# Designing a minibinder against FliT

The target is the flagellar protein FliT from Enterobacter agglomerans.

Target sequence: MPHNALLQTEDLLASSTELLAFATAEDWVNFGELMPQYMLRLQALCNVCFALNDPDAQAQIKPVMLRLQAQHDAVISHTRNRLDQLSYAVTSLQKSRNTARAYSDF

Starting binder: MSDDPKPPDPDDLLDLPGARRAFEEGRRLGLFIRAVILAFGSDDPEERPKIYQRARRLFRRFPR

Predicted starting complex, target first:
Amino acid sequence: MPHNALLQTEDLLASSTELLAFATAEDWVNFGELMPQYMLRLQALCNVCFALNDPDAQAQIKPVMLRLQAQHDAVISHTRNRLDQLSYAVTSLQKSRNTARAYSDF
Amino acid sequence: MSDDPKPPDPDDLLDLPGARRAFEEGRRLGLFIRAVILAFGSDDPEERPKIYQRARRLFRRFPR
């Protein structure tokens, strides 16, 4: 019989797959809409799991949680790549402004 | 690749703090997932409370 925490873990695995699809498509609007909800639900799942003391439920959840861990790491890698992309863009704009300022001094 | 003419939208740059927050919070949540997996894999009754105690320290860094 499925435990409630098992269903939550499976739901978050599906959400992580959706986030990865959005990141791969560079659909940052939909990624940004889903990511906060995903992180909030993931925190709630971890709280439920820390309170769980049923060994049969733990055994059912653990393999799905291992898959979720791998997918979560991939989601965070995409988030880092987006952060790096945005940081590069900010730096490039600052260089353009500094160049324009230096040029106008002539 | 380096000559791609896709300039950044200034409004997209307003998401930099959001992307940084998502990365930092997401990395901490990854540690939570690892702590859960470790707790579920332990059959040592003395080790399981220690795992929970360490996980609670990580958990206190999240608002809930």

All structures and effects on binding described here are computer predictions, not measurements.

## Step 1

The G30H, F32I, I33R variant, set against the starting design, is predicted to be a far weaker binder. It has no reliable pose, so only the old contacts offer clues. Binder F32 rests on target C46, and binder I33 on target L42, M65, Q69 and H72. That largely nonpolar patch may be a poor home for arginine's charge.

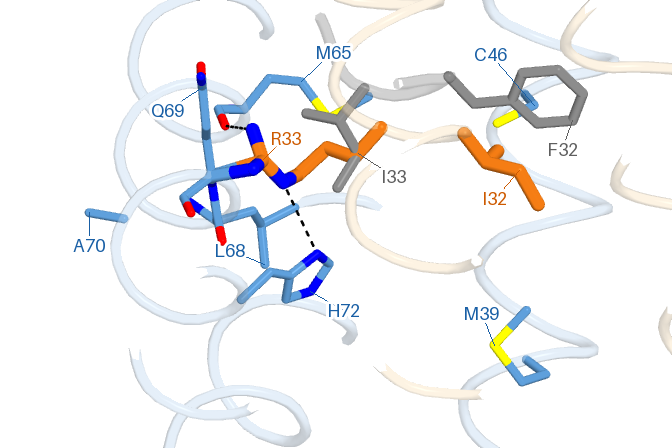
I33R and F32I near target C46, M65, Q69 and H72, with old side chains gray, new ones orange and target residues blue. Each close-up shows one of several predicted models, with close polar atoms joined by dashes; the discussion ignores those that don't recur across predictions.

## Step 2

Variant V36E, G41L, A55L, R64F shows a large predicted loss in affinity and cannot be placed with confidence. Binder V36 nestles among target C46, C49, F50 and M65, while the other three positions make little or no contact. The cost of burying a carboxylate makes V36E the likeliest culprit.

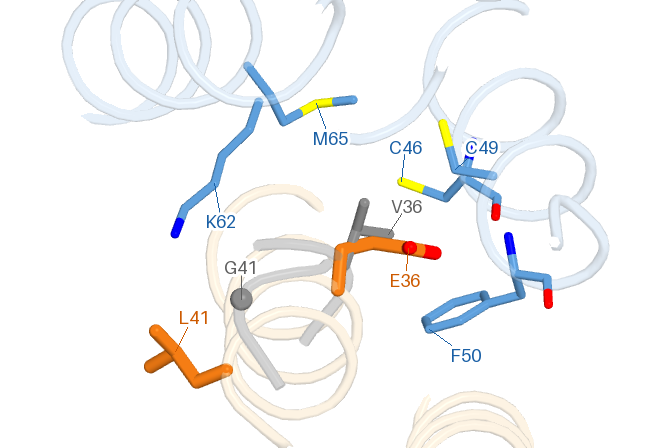
V36E and G41L, laid onto the earlier pose, near target C46, F50, K62 and M65.

## Step 3

Against the baseline, still the starting design, the L13D, R27E, F59I variant roughly ties on predicted affinity and is not kept. Binder D13 meets target V29 instead of grazing L86, binder position 27 still only brushes target I76, and binder I59 gives up target Q43. These contacts may be minor, or the changes may cancel.

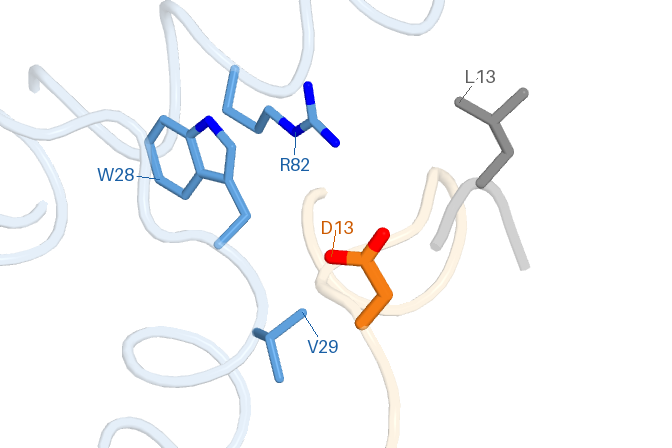
L13D near target W28, V29 and R82, with the old binder laid onto the new pose.

## Step 4

The G18R, I33T, F40L, P49Q variant is a keeper: it is predicted to bind better and becomes the baseline. Binder L40 retains target Q58, I61 and K62 and trades C49 for M65, suggesting that a flexible aliphatic chain suits this site. Binder T33 keeps only target Q69, while binder R18 and Q49 make no lasting contact. No single replacement can claim the gain.

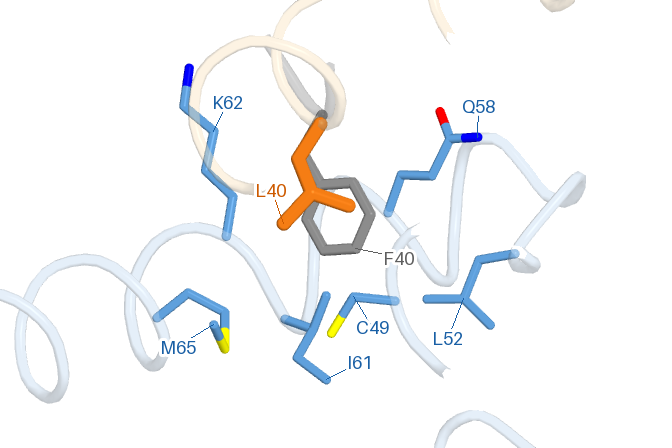
F40L among target C49, Q58, I61, K62 and M65.

## Step 5

The L13Q, L14V, F23D, A39S variant is a roughly equivalent binder in the model, so the baseline stays. Binder D23 loses the ring's contact with target I76 but forms a salt bridge with R80, perhaps an even exchange. Binder S39 lies against target F50 as alanine did, and binder positions 13 and 14 contribute little contact.

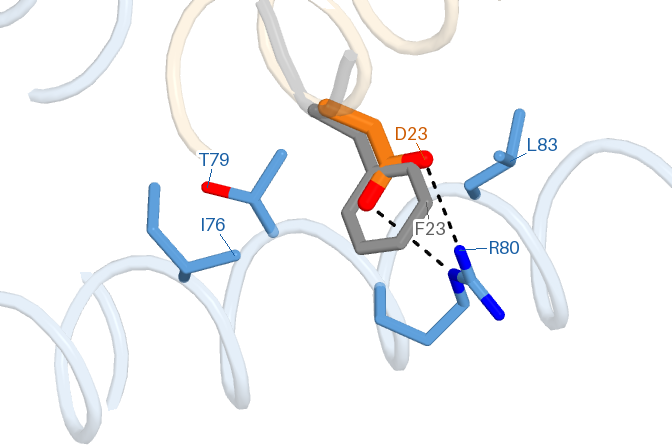
F23D beside target I76, R80 and L83.

## Step 6

Variant D15V, T33M, L40Y, R48S brings a computed loss in affinity. Binder V15 settles on target L86, and binder M33 spreads across target L42, C46, M65, L68, Q69 and H72. However, binder Y40 gives up target I61 and M65 for C49, and binder S48 loses a hydrogen bond to the target's L52 backbone. The bulkier residues at 33 and 40 may fit less well despite the added contact.

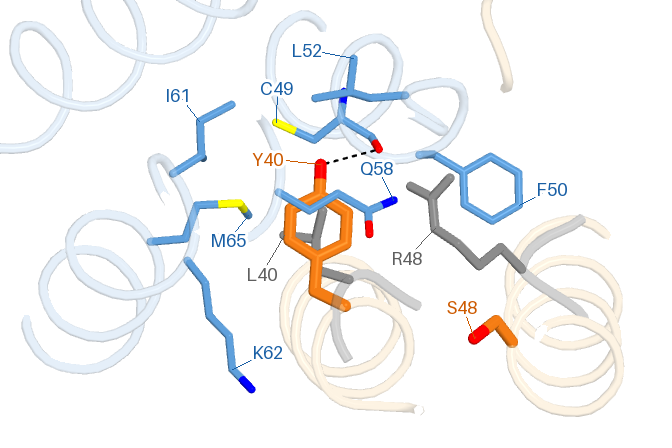
L40Y and R48S near target C49, L52, Q58 and K62.

## Step 7

Against the baseline, the L14K, G26F, G30Q variant loses on predicted affinity. Both binder glycines had backbone hydrogen bonds to target H72. Binder F26 now reaches target M35, Y38, M39 and I76, and binder Q30 hydrogen-bonds to target Q69, H72 and D73; binder positions 14 and 61 stay clear of the target, the latter carrying this variant's other replacement, R61Q. The contacts do not explain the loss, though large side chains may hinder close helix packing.

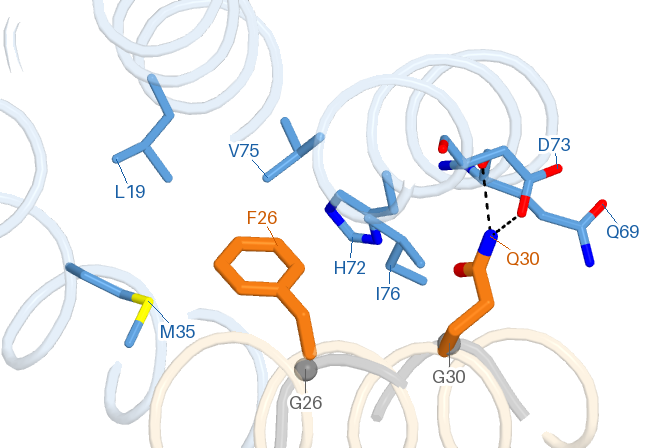
G26F and G30Q near target M35, Q69, H72, D73 and I76.

## Step 8

The A19H, R20E, L29K, A35F variant is dropped, as it is expected to bind worse. Binder K29 hydrogen-bonds to target Q43 but loses H72 and puts a charge beside M39 and L42, which is plausibly costly. Binder H19 moves from target L83 to R82, while binder positions 20 and 35 keep their partners.

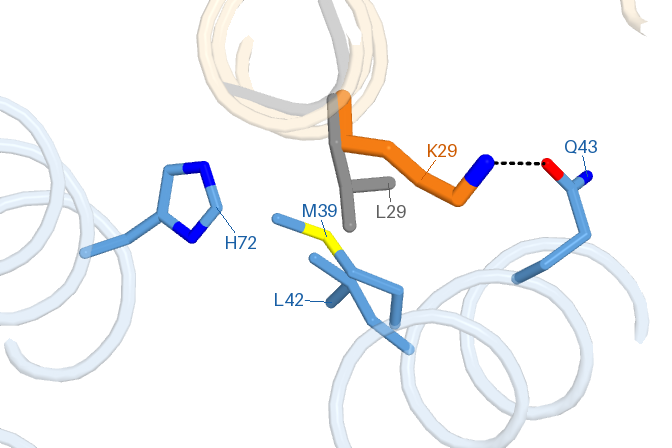
L29K beside target M39, L42, Q43 and H72.

## Step 9

The D15E, A19V, F23A, R56L variant is predicted to be a stronger binder and becomes the baseline. The pose shifts, bringing binder E15, R18, V19 and A22 onto target W28. V19 also touches target R82, L83 and L86, and E15 forms a salt bridge with target R82, despite the like charge of target E26 nearby. Binder A23 trades target I76, R80 and L83 for T79, and binder L56 gains target Q43. Removing the ring at 23 may let the helix settle onto W28.

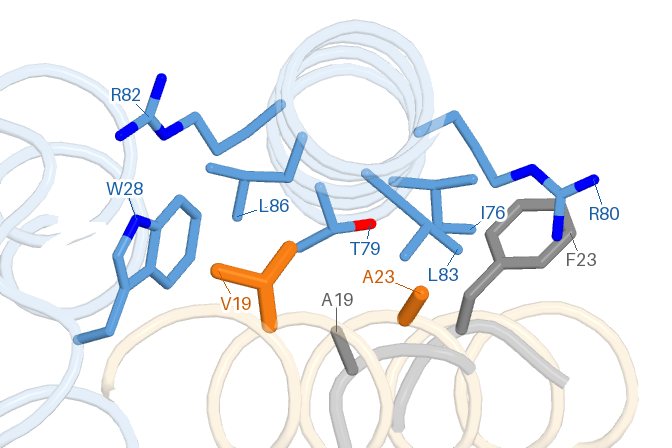
A19V and F23A near target W28, T79, R82, L83 and L86.

## Step 10

Variant D12T, D43P, L58E shows a modelled loss in affinity. Binder T12 touches target W28 instead of L86, the pose shifts, and the salt bridges from binder positions 12 and 15 to target R82 both disappear. Binder positions 43 and 58 lie off the interface, so any effect of theirs is probably indirect, through the fold.

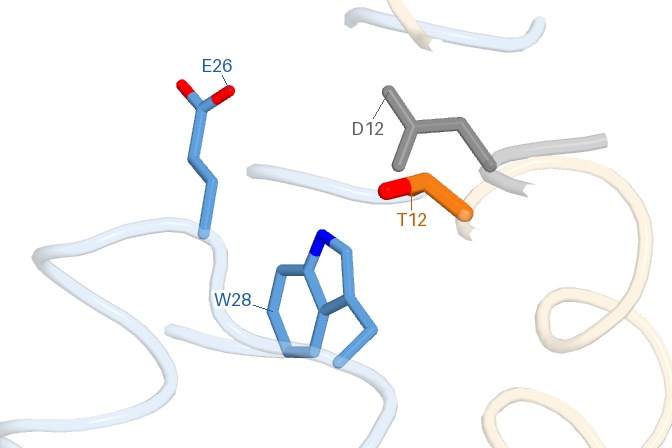
D12T near target E26 and W28, with the old binder laid onto the new pose.

## Step 11

Against the baseline, the S2E, R18Y, R34Q variant loses on computed affinity. Binder R18 lay across target W28 and V29, whereas Y18 finds no partner, and binder V19 and A22 also leave W28. Contacts at binder positions 2 and 34 hardly change, so loosening around the tryptophan is a plausible cause.

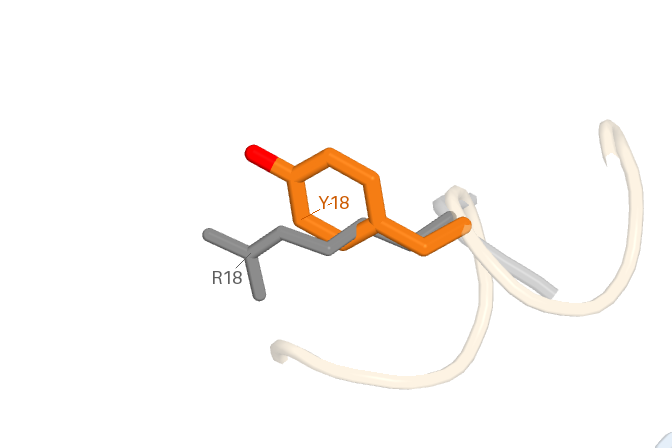
R18Y, with the old binder laid onto the new pose and no target residue near enough to draw.

## Step 12

The D12T, G26A, L29A variant offers no clear gain or loss in predicted binding and is not kept. Binder A29 gives up target M35 and Y38 but holds H72, while binder A26 picks up target V75 and I76, perhaps compensating. Binder T12 again forfeits its salt bridge to target R82, so that bridge alone is unlikely to explain step 10.

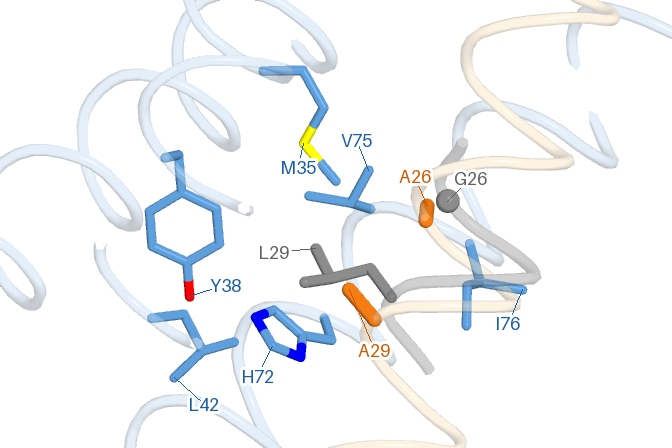
L29A and G26A near target M35, Y38, H72, V75 and I76.

## Step 13

The E15Y, I37M, Y52H variant, set against the baseline, is predicted to be a far weaker binder. Binder Y15 loses the salt bridge to target R82, and binder M37 trades target Q69 for K62. Binder H52 retains target F50 but loses C46 and the tyrosine's hydrogen bonds to N47. Polar anchors fail at both ends of the interface, which may account for the size of the loss.

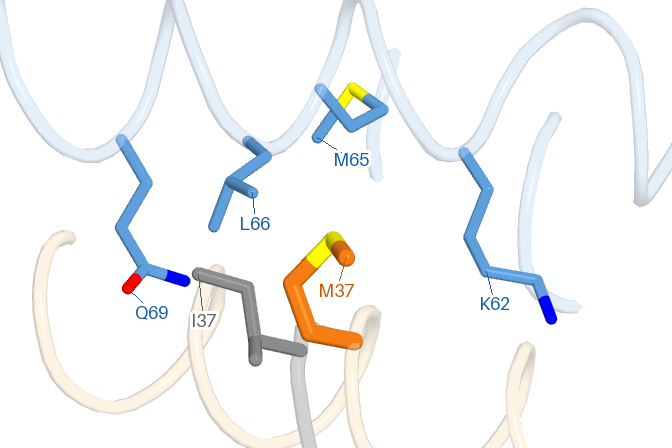
I37M beside target K62, M65, L66 and Q69.

## Step 14

Variant S2Q, L29T, I37V, R48N shows a large predicted loss in affinity, with no trustworthy pose. In the baseline, binder L29 covers target M35, Y38 and H72, binder I37 covers target M65, L66 and Q69, and binder R48 hydrogen-bonds to target Q58. Since alanine was tolerated at 29, size alone is a poor explanation; threonine's polar, branched shape or the shortening at 37 may matter more.

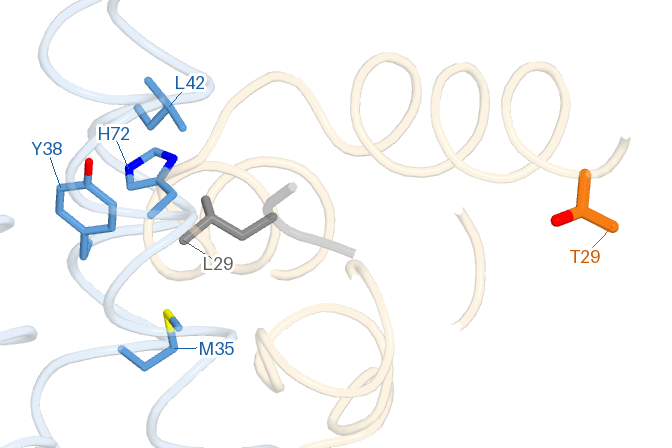
L29T, laid onto the earlier pose, near target M35, Y38, L42 and H72.

## Step 15

Against the baseline, the R18W, R27K, L40F, L56M variant loses on modelled affinity. The pose shifts: binder W18 moves to target F31 and G32, and binder V19 and A22 leave target W28. Binder F40 exchanges target F50 for C49 and I61, binder M56 loses target Q43, and binder K27 remains marginal. As in step 11, an aromatic at 18 accompanies a weaker hold on W28.

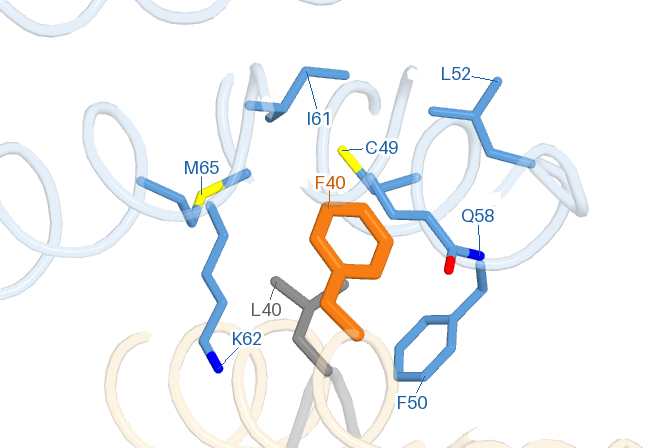
L40F among target C49, F50, Q58, I61 and K62.

## Step 16

The F32Y, T33N, Y52F variant is dropped, being predicted to bind far worse. Binder F52 lacks tyrosine's hydroxyl and loses the hydrogen bonds to target N47. Binder Y32 bonds to N47 instead but leaves target L42, while binder N33 bonds to target Q69 rather than H72. The pose shifts and binder E15 parts from target R82. Together with step 13, this suggests that binder Y52 is an anchor.

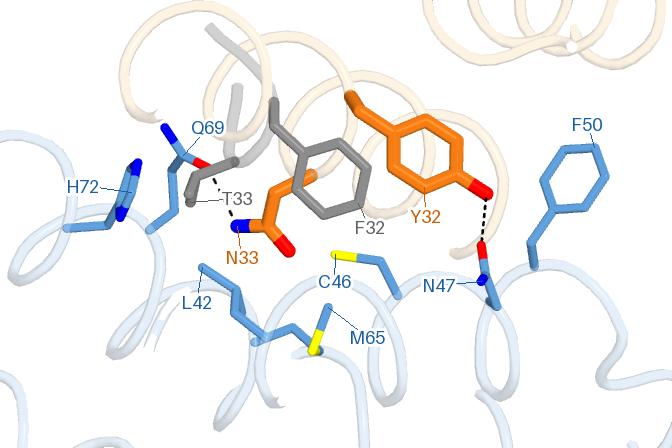
T33N and F32Y near target L42, C46, N47, Q69 and H72.

## Step 17

The R18K, V19A, L29F, L40I variant is a far weaker binder in the model, with no dependable pose. All four binder positions were in contact: R18 and V19 with target W28, L29 with target M35, Y38 and H72, and L40 with target F50, Q58 and K62. Less packing at 19 or crowding at 29 could contribute, but the effects cannot be separated.

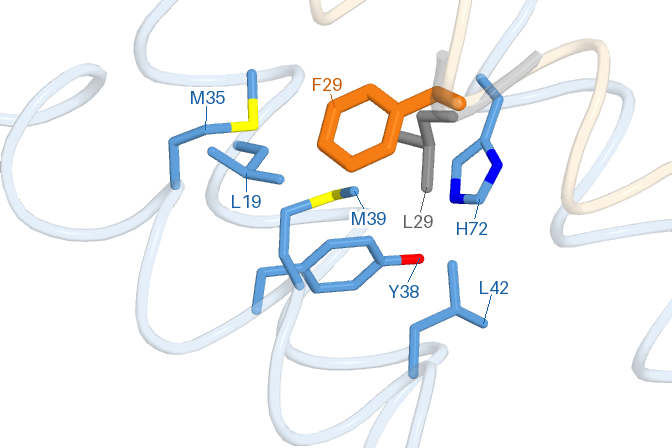
L29F near target M35, Y38, M39, L42 and H72.

## Step 18

Variant E25N, G30S, R48G brings a predicted gain in affinity and becomes the baseline. Binder S30 adds a hydrogen bond to target D73, with much less bulk than the histidine or glutamine tried earlier. Binder N25 keeps target M35 and M39 while removing a charge beside them. Either could help. Binder G48 loses the hydrogen bond to target Q58, and binder T33 its bond to target H72, so both appear dispensable.

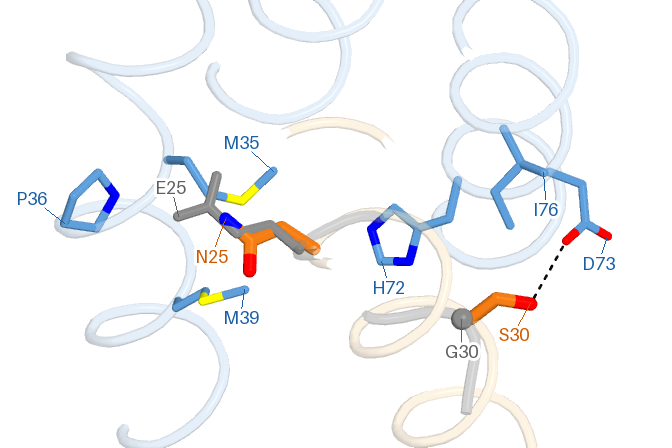
E25N and G30S near target M35, M39, H72 and D73.

## Step 19

Against the baseline, the R18F, A22N, Q49M, L56K variant loses heavily on predicted affinity. Binder F18 retains target W28 and V29, but binder N22 and E15 both leave W28. Binder M49 loses a hydrogen bond to the target's F50 backbone, and binder K56 only grazes target Q43. Disruption around both target aromatics may explain the loss.

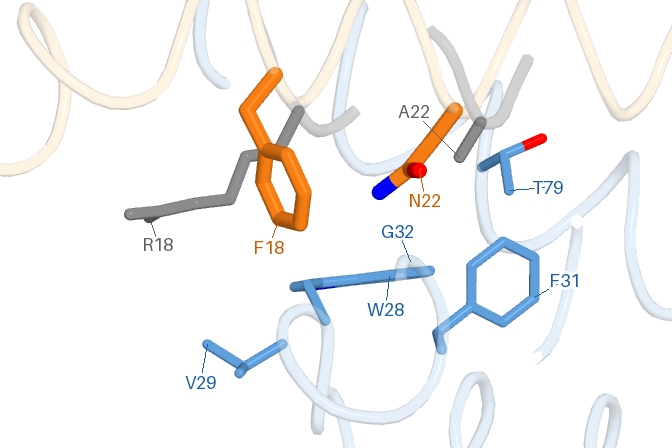
A22N and R18F near target W28, V29 and F31.

## What FliT wants from a binder

The best design comes from step 18 and carries the replacements of steps 4, 9 and 18. It has a confidently modelled interface and is predicted to bind far better than the start.

Final binder: MSDDPKPPDPDDLLELPRVRRAAENGRRLSLFTRAVILALGSDDPEEGQKIYQRALRLFRRFPR

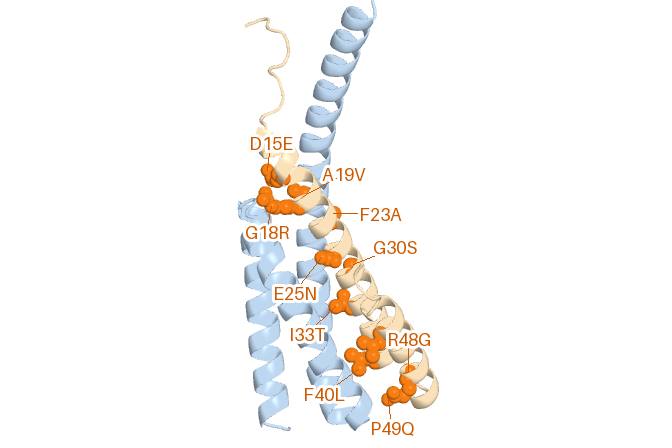
The final complex, with the target pale blue, the binder pale orange and side chains that differ from the start as orange spheres.

The predictions favor one long helix spanning the target, supported by a second. Because replacements always came in groups, each preference is an inference.

Around target W28 and R82, they favor binder E15 for a salt bridge, R18 and V19 for packing, and small alanines at 22 and 23. Every variant replacing R18 fares worse. In the middle, they favor compact side chains: glycine or alanine at binder position 26, serine at 30 facing target D73, and threonine at 33 facing target Q69 and H72. Binder L29 suits target M35, Y38 and M39, though alanine is tolerated alongside G26A.

Toward target C46, F50, K62 and M65, the predictions favor nonpolar binder residues F32, V36, I37 and L40. The second helix adds binder Y52 and Q49, hydrogen-bonding to target N47 and the F50 backbone respectively, and binder L56 against target Q43.

They disfavor charges at binder positions 29, 33 and 36, bulk at 26 and 30, aromatics at 18 and 40, and giving up Y52. Extra contacts alone do not guarantee better predicted binding.